# Supplementary Note: Sequential Antibody Variants Against a Ferritin-Like Domain-Containing Protein

The target is a bacterial ferritin-like domain-containing protein; the sequence shown may be one domain of it.

Target sequence: MPAVTPKPVKTSDEAEDMLRFDLENEKETIRNYRRRIKQADELNEFALGEDLREILRDEQDHLNALATALGIDTPDPGIAD

Starting antibody, heavy-chain and light-chain variable domains, each numbered sequentially: VH: EVQLVESGGGLVQPGGSLRLSCAASGFTLSDYFMSWVRQAPGKGLEWVSVIYLSGSTYYADSVKGRFTISRHNSKNTLYLQMNSLRAEDTAVYYCARLLIRDGVWGQGTTVTVSS VL: DIVMTQSPSFLSASVGDRVTITCRASQGINNDLAWYQQKPGKAPKLLIYAASSLQSGVPSRFSGSGSGTEFTLTISSLQPEDFATYYCQQMYDLSAFTFGQGTKLEIK

Co-folded model of the target and the binder:
Amino acid sequence: MPAVTPKPVKTSDEAEDMLRFDLENEKETIRNYRRRIKQADELNEFALGEDLREILRDEQDHLNALATALGIDTPDPGIAD
Amino acid sequence: EVQLVESGGGLVQPGGSLRLSCAASGFTLSDYFMSWVRQAPGKGLEWVSVIYLSGSTYYADSVKGRFTISRHNSKNTLYLQMNSLRAEDTAVYYCARLLIRDGVWGQGTTVTVSS
Amino acid sequence: DIVMTQSPSFLSASVGDRVTITCRASQGINNDLAWYQQKPGKAPKLLIYAASSLQSGVPSRFSGSGSGTEFTLTISSLQPEDFATYYCQQMYDLSAFTFGQGTKLEIK
């Protein structure tokens, strides 16, 4: 027997707008961690840099999940000042 | 277990000097940037100084030229040398390891600057 | 240095109330803001990092929001153990990790 369709998936304009807002926030978060990693390297803060890279990996996974939920390719967050 | 224990506080006359120590255990202090933060009686937290692995040091304007942060790696100890002390330097002094997702603070040591 | 201004400086509220504390930076600091709780005679305790991320072990009634220059800490349903002074701190400027002046929260 094919699986019974569970609760309907979202895709109201409000749900999509919330996901896009979260996507932009996540991009900004990743830009900030990229900046912090550069700062840590300049200060020879290698243990801090390692911890920041672990956090960045988690944030990148979250960005990928948001992009998947929106049906788009994962965007490049860019570089923070 | 990770711990920071400050010592060296006490009563000192204006213009005097005092050296605070912060002994670290459970981690290698020289692998991390370290800060001093102080709190005057009944007042808020004031960041005082930071030392980075690069050797760079920074100070709050209120203590620049009078205080020196340093560390002794083989003793796993952070220091704050305080010179030309003023009444407004009276506070509890904390050492802290301030990471993004983690903060380790000592219990504080009290410095009282009074005639 | 970046000046961090908290409001209110003092807040009295009842158990169960929703409490909001704000922090304003004198320049943009992205999300490089932390919130701390300090009880009398104790060292500060980290609650929120990166403006909105809840530290491990902190109850979910605490939340943070904001970016740039305006930030808020919210306690959704105040509990008796939330009696404390709350501080924001910016770590955007690597040469000065300035704190807000604090918000003392008392229960009516």

All structures here are computed models, and every change in binding was predicted, not measured.

## Heavy-chain G103S + light-chain N30D + light-chain N31Q

This variant, with one swap in CDR-H3 and two in CDR-L1, was favored by the calculation over the starting design and became the template. Light-chain N30 had hydrogen-bonded to and packed against target N32; D30 kept both contacts and added a salt bridge with target R35. Light-chain N31 had hydrogen-bonded to target N32, whereas Q31 hydrogen-bonded to and packed on target T29. Heavy-chain position 103 had no steady target contact before or after. The new acid facing a basic residue probably helped, though the three swaps were not separated.

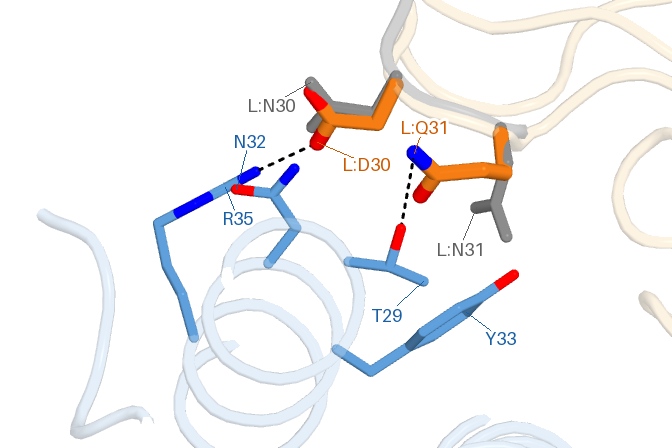
Close-up of light-chain N30D and N31Q with target T29, N32, Y33 and R35; the old side chains are gray, the new ones orange and the target's residues blue. Here and below, any dashes link polar atoms that lie close in one sampled model; only those that persist from model to model count as bonds in the text.

## Heavy-chain L53Y + heavy-chain L99K

The paired swaps, in CDR-H2 and CDR-H3, were far inferior by the score, so the template stayed as it was. In the template, heavy-chain L53 packed on target E45 and its backbone hydrogen-bonded to the same residue, while heavy-chain L99 lay loosely near target A47 and D51. The variant's modelled pose was too uncertain to show what replaced these contacts. One plausible problem is lysine's charge in place of a greasy side chain beside A47, but tyrosine may equally have been at fault.

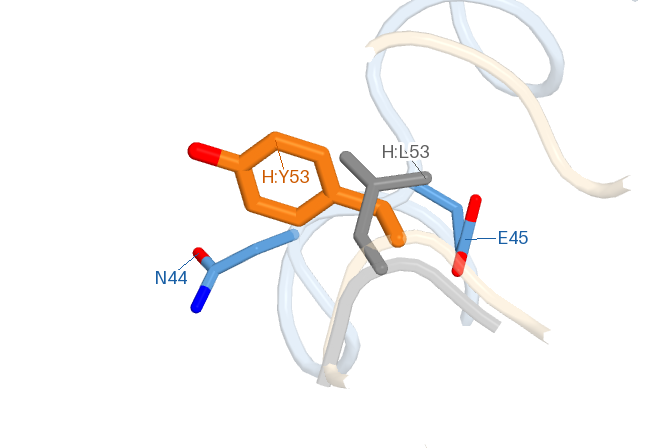
Close-up of heavy-chain L53Y, laid onto the earlier design's pose, with target N44 and E45.

## Heavy-chain L53F + heavy-chain D102K + light-chain Y49W

For this variant, predicted affinity fell, and the template was kept. Heavy-chain F53 retained the backbone hydrogen bond to target E45 but shifted its packing to target N44 and F46. In CDR-H3, K102 came only loosely near target D51 and E54, where D102 had made no steady contact. Light-chain W49, a framework residue, packed on target I55 just as Y49 had. Elsewhere, heavy-chain R101 gained a salt bridge with target D58, and light-chain D30 lost its hydrogen bond to target N32. These mixed changes do not clearly explain the decline.

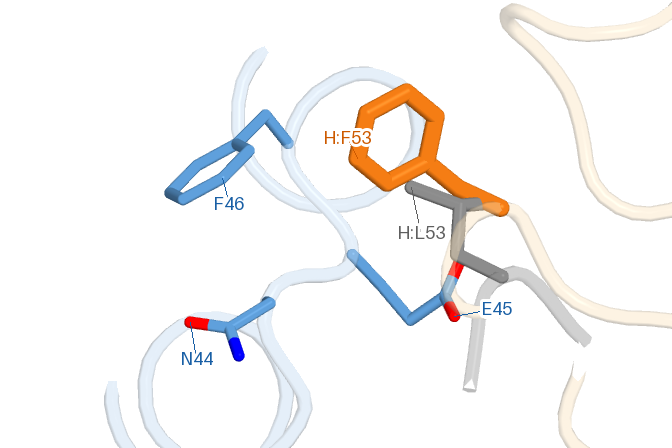
Close-up of heavy-chain L53F with target N44, E45 and F46.

## Heavy-chain L99V + heavy-chain I100M + light-chain Q31N

This combination was strongly disfavored by the calculation and was not carried forward. Heavy-chain I100, in CDR-H3, had packed on target L48 and L52, with its backbone hydrogen-bonded to target D51. Its neighbor L99 sat near target A47 and D51, and light-chain Q31 held target T29. No trustworthy arrangement emerged for the variant, so the fate of these contacts is unknown. Valine and asparagine are each shorter than the residues they replaced, which may have cost reach at both sites.

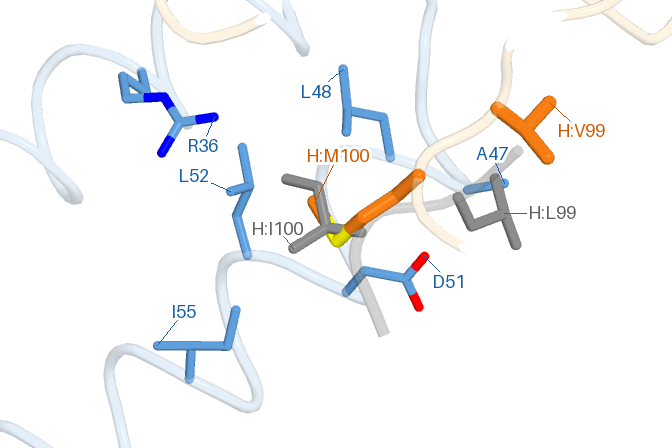
Close-up of heavy-chain I100M and L99V with target R36, A47, L48, D51, L52 and I55.

## Heavy-chain L98W

This single CDR-H3 swap was inferior by the score, and the template did not change. Neither L98 nor W98 made a steady contact with the target, so any effect had to be indirect. The one recorded loss was distant: light-chain D30 no longer hydrogen-bonded to target N32. Tryptophan is much bulkier than leucine and may have disturbed the antibody's own packing, but the contacts do not establish this.

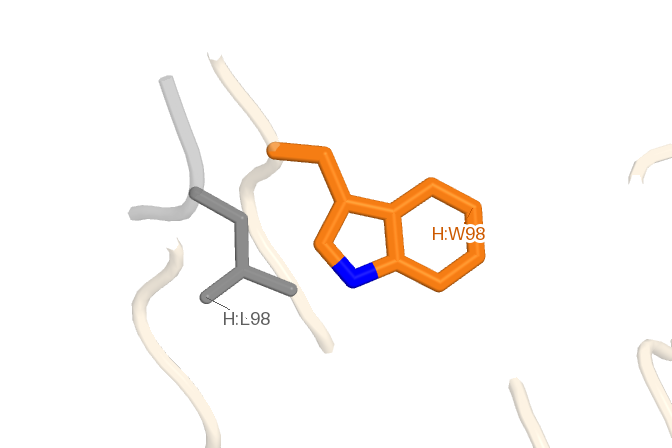
Close-up of heavy-chain L98W, with no target residue close enough to be drawn.

## Heavy-chain F33Y + heavy-chain L53Y + light-chain Y49G

Together, these swaps in CDR-H1, CDR-H2 and the light-chain framework were expected to hurt binding badly, and the template was retained. Heavy-chain F33 and L53 had both packed on target E45, and light-chain Y49 had packed on target I55. The variant's placement was unreliable, leaving its new contacts unreadable. Glycine has no side chain with which to replace the tyrosine's packing on I55, a likely loss, although the two heavy-chain swaps could have mattered as much.

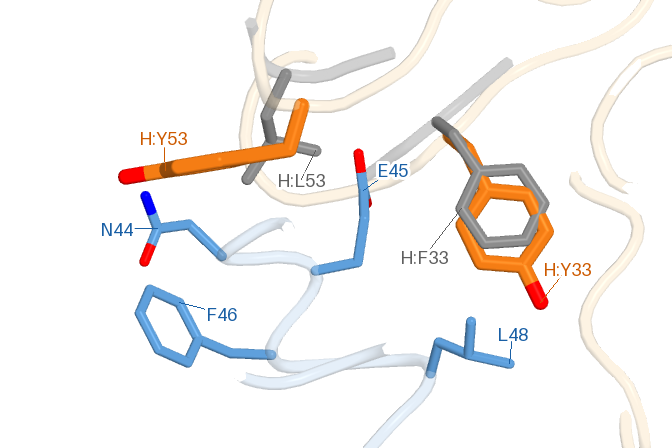
Close-up of heavy-chain L53Y and F33Y, laid onto the earlier design's pose, with target N44, E45, F46 and L48.

## Heavy-chain Y52V

Predicted affinity fell steeply with this lone CDR-H2 swap, and the template stood. Y52 had packed on target E45. The model gave no dependable position for the variant, but because nothing else was altered, the predicted penalty belongs to this position. Valine is smaller and lacks the aromatic ring, so it probably could not cover E45 in the same way.

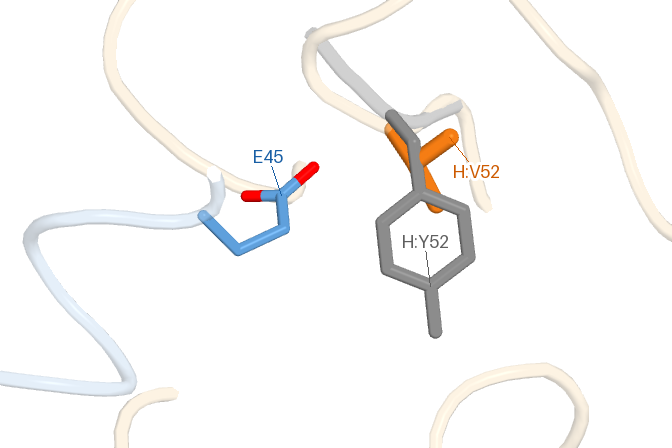
Close-up of heavy-chain Y52V, laid onto the earlier design's pose, with target E45.

## Heavy-chain L53V + heavy-chain I100Q

The calculation heavily disfavored this pair, and neither swap was kept. L53 had supplied packing and a backbone hydrogen bond to target E45, while I100 had packed on target L48 and L52 and hydrogen-bonded through its backbone to target D51. The new pose was again too doubtful to interpret. Glutamine's polar side chain probably suits the neighborhood of two leucines poorly, but the smaller valine at position 53 could also have contributed.

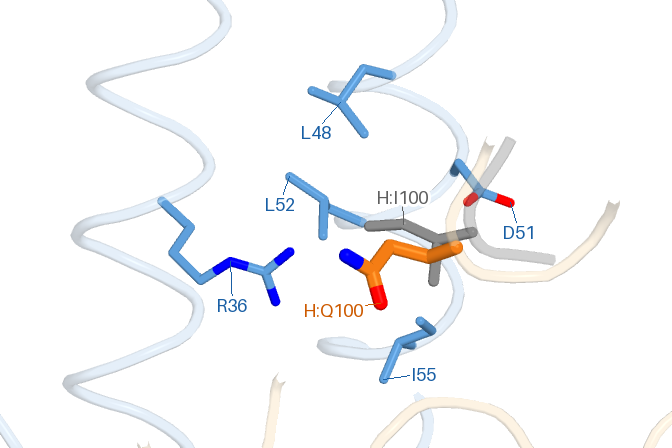
Close-up of heavy-chain I100Q with target R36, L48, D51, L52 and I55.

## Heavy-chain Y52A

This swap, again at position 52 alone, was far inferior by the score and left the template in place. The tyrosine's packing on target E45 was the contact at stake, and the variant had no well-defined predicted pose. Alanine, like valine, removes the ring and most of the side chain's surface. Both results fit the inference that a large aromatic residue is needed here.

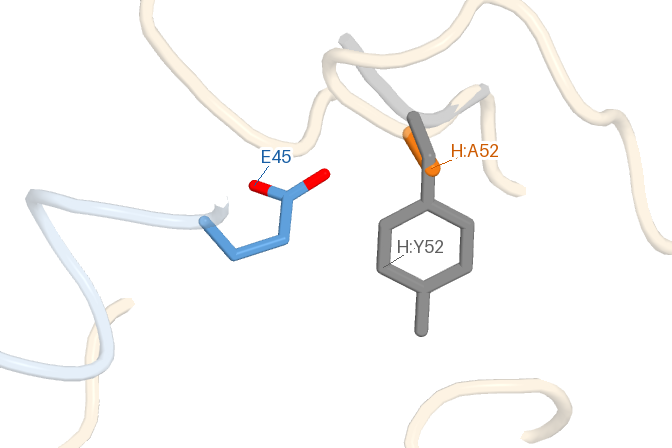
Close-up of heavy-chain Y52A, laid onto the earlier design's pose, with target E45.

## Light-chain D32Y + light-chain Y92F

This pair, in CDR-L1 and CDR-L3, was expected to help greatly and became the new template. D32 had packed on and formed a salt bridge with target R36. Y32 gave up that charge pair but packed on target Y33 and R36, and its side chain hydrogen-bonded to the backbone of target N32. Y92 had only grazed target R35 and R36; F92 made a backbone hydrogen bond to R36. Light-chain Q31 also gained hydrogen bonds to target N32 and the T29 backbone, and heavy-chain L99 now packed on target D51. Against these gains, heavy-chain I100 lost its packing on target L52, and light-chain D30 its hydrogen bond to N32. The broader aromatic contact of Y32 probably mattered, but the swaps were never tested apart.

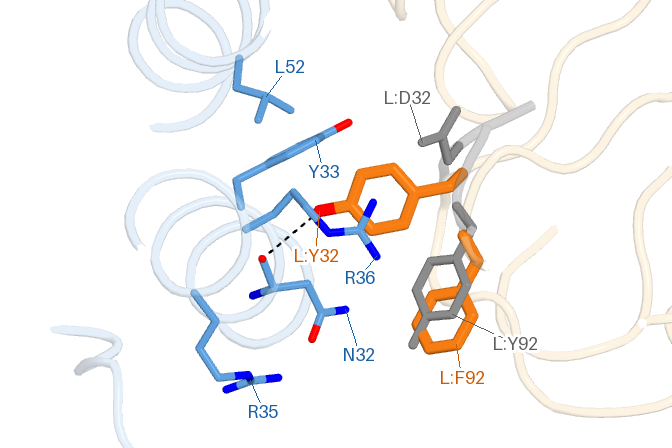
Close-up of light-chain D32Y and Y92F with target N32, Y33, R35, R36 and L52.

## Heavy-chain F33Q + heavy-chain R101S + light-chain Y49K

Predicted affinity declined for this variant, so the template was unchanged. Heavy-chain Q33 lost F33's packing on target E45 and touched target A47 and L48 only lightly. In CDR-H3, R101 had formed a salt bridge with target E54; S101 kept a hydrogen bond to target D51 and packing on target I55, but has no charge to pair with an acid. Light-chain K49 no longer held I55. New contacts from heavy-chain L53 and S54 and light-chain L94 evidently did not compensate. The lost charge pairing is a reasonable contributor, not an isolated cause.

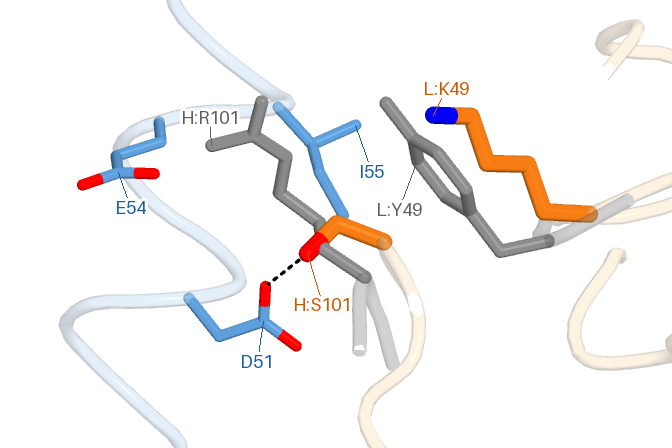
Close-up of heavy-chain R101S and light-chain Y49K with target D51, E54 and I55.

## Heavy-chain L98W

Repeated on the current template, which carried light-chain Y32 and F92, this swap was superior by the score and was carried forward. W98 still made no steady target contact. Its neighbors did more: heavy-chain L99 now packed on target A47 and L48, and heavy-chain I100 on target L52. The bulky ring may have supported the loop from within, but why it did so only in this context is not evident from the contacts.

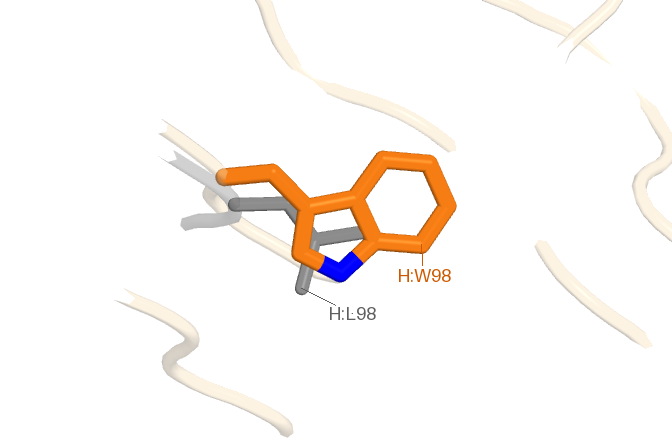
Close-up of heavy-chain L98W on the later template, with no target residue close enough to be drawn.

## Heavy-chain F33M + heavy-chain R101S + light-chain D30E

The score was essentially level with the template's, which was therefore retained. Heavy-chain M33 packed on target L48 instead of E45. S101 lost the arginine's salt bridges with target D51 and E54 but still hydrogen-bonded to D51. Light-chain E30 kept its packing on target N32 and gained a salt bridge with target R35. That new charge pair may have offset those lost at position 101, though the combination cannot prove it.

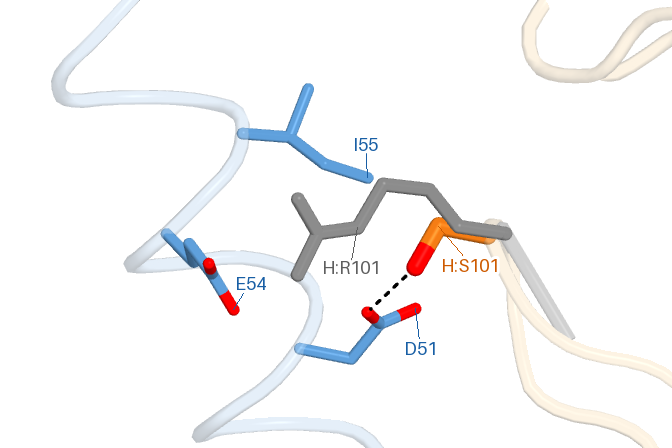
Close-up of heavy-chain R101S with target D51, E54 and I55.

## Heavy-chain F33R + heavy-chain L99I + heavy-chain I100E

This trio was strongly disfavored by the calculation, and the template stayed. R33 replaced packing on target E45 with a backbone hydrogen bond to it. I99 lost contact with target A47, and E100 lost its packing on target L48 while keeping L52, I55 and the backbone hydrogen bond to target D51. Placing glutamate near D51 brings like charges together, a probable liability, but the other swaps also remained in play.

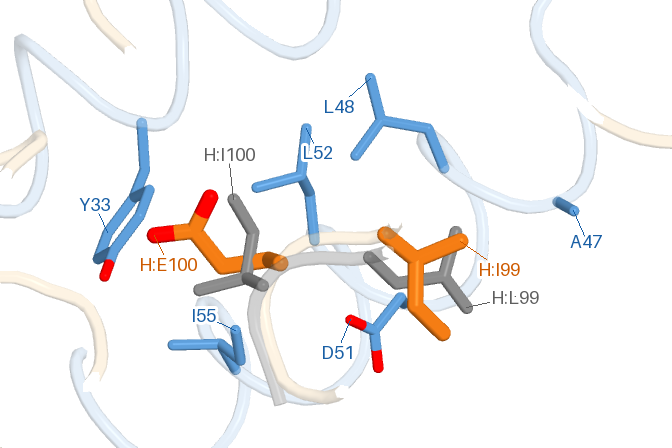
Close-up of heavy-chain I100E and L99I with target Y33, A47, L48, D51, L52 and I55.

## Heavy-chain I100F + light-chain F92L

With both swaps in place, predicted affinity dropped sharply, and neither was adopted. Heavy-chain F100 gained packing on target Y33 but lost both target L48 and the backbone hydrogen bond to target D51. Light-chain L92 preserved the backbone hydrogen bond to target R36. Phenylalanine's larger, flat ring may fit this site less well than isoleucine, although F92L was not ruled out as a contributor.

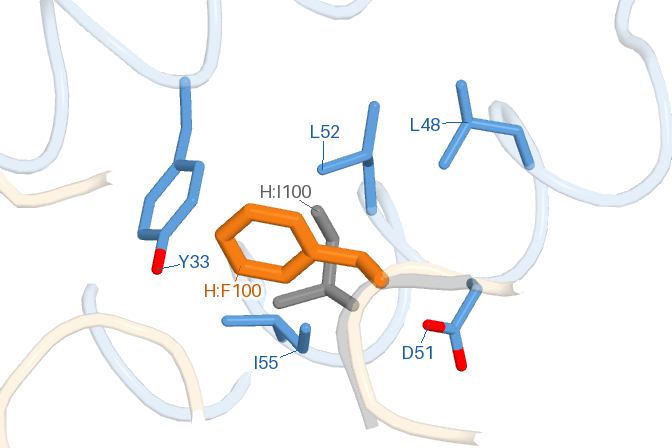
Close-up of heavy-chain I100F with target Y33, L48, D51, L52 and I55.

## Heavy-chain R101K + light-chain D30S

This variant was inferior by the score and was set aside. Heavy-chain K101 kept the backbone hydrogen bond to target D51, the packing on D51 and I55, and the salt bridge with target E54, but lost the salt bridge with D51. Light-chain S30 still packed on target N32 and added a hydrogen bond to it. The weaker charge pairing at D51 may have counted, as may the loss of an acid near target R35.

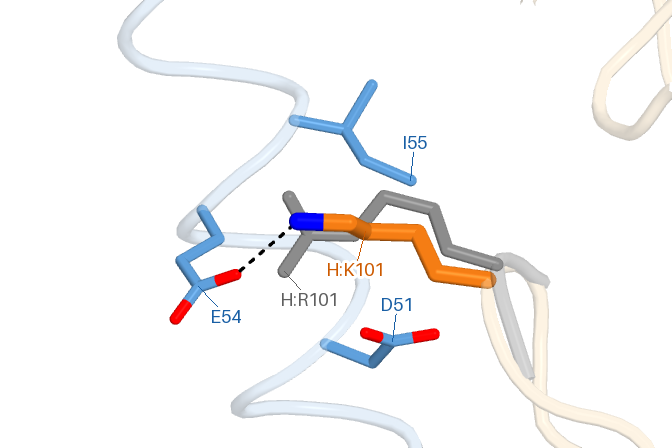
Close-up of heavy-chain R101K with target D51, E54 and I55.

## Light-chain F92H

This single CDR-L3 swap left the score practically unchanged, so the template was kept. H92 made the same backbone hydrogen bond to target R36 as F92. Since that contact does not come from the side chain, some tolerance here is understandable.

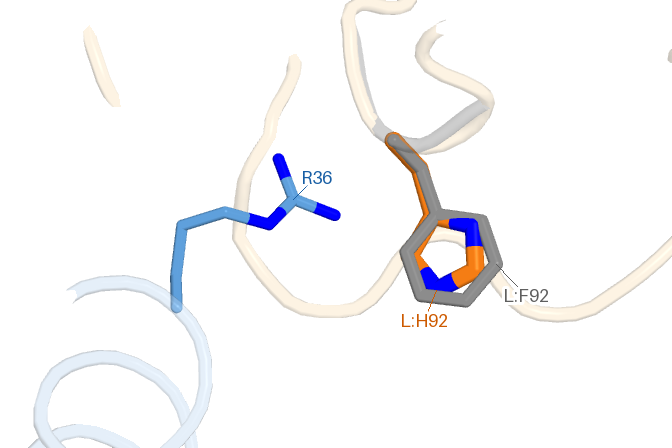
Close-up of light-chain F92H with target R36.

## The final design

The best design overall was the template set by the second L98W trial, predicted to bind far better than the starting antibody. It carries heavy-chain L98W + G103S and light-chain N30D + N31Q + D32Y + Y92F.

Final antibody, heavy-chain and light-chain variable domains: VH: EVQLVESGGGLVQPGGSLRLSCAASGFTLSDYFMSWVRQAPGKGLEWVSVIYLSGSTYYADSVKGRFTISRHNSKNTLYLQMNSLRAEDTAVYYCARWLIRDSVWGQGTTVTVSS VL: DIVMTQSPSFLSASVGDRVTITCRASQGIDQYLAWYQQKPGKAPKLLIYAASSLQSGVPSRFSGSGSGTEFTLTISSLQPEDFATYYCQQMFDLSAFTFGQGTKLEIK

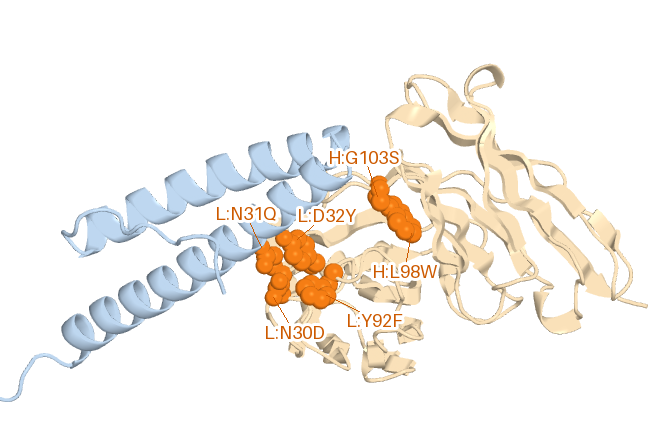
The whole final complex, with the target pale blue, the binder pale orange and the side chains that differ from the start shown as orange spheres.

## What this target wants from a binder

The predictions favor a greasy CDR-H3 tip against target A47, L48, L52 and I55. Heavy-chain I100 is the core: methionine, glutamine, glutamate and phenylalanine all appeared in heavily disfavored variants, though never alone. Leucine is the safer choice at position 99 on similar evidence. Tryptophan at 98 is favored only alongside the later light chain.

Around target E45, the clearest requirement is a large aromatic at heavy-chain 52, since valine and alanine each failed alone. Leucine at 53 outscored every variant carrying tyrosine, phenylalanine or valine there, always in company. At 33, phenylalanine is a sound default; methionine appeared in a variant that held level, while those with tyrosine, glutamine or arginine fell.

Heavy-chain R101 suits the acids D51 and E54, but serine's mixed results leave its importance uncertain. On the light chain, the predictions favor an acid at 30 near target R35, glutamine at 31 to reach T29 and N32, and tyrosine at 32 against Y33 and R36. Position 92 accepts phenylalanine or histidine, with its backbone meeting R36. The main things to avoid are shrinking position 52 and, more tentatively, putting polar or acidic groups at position 100.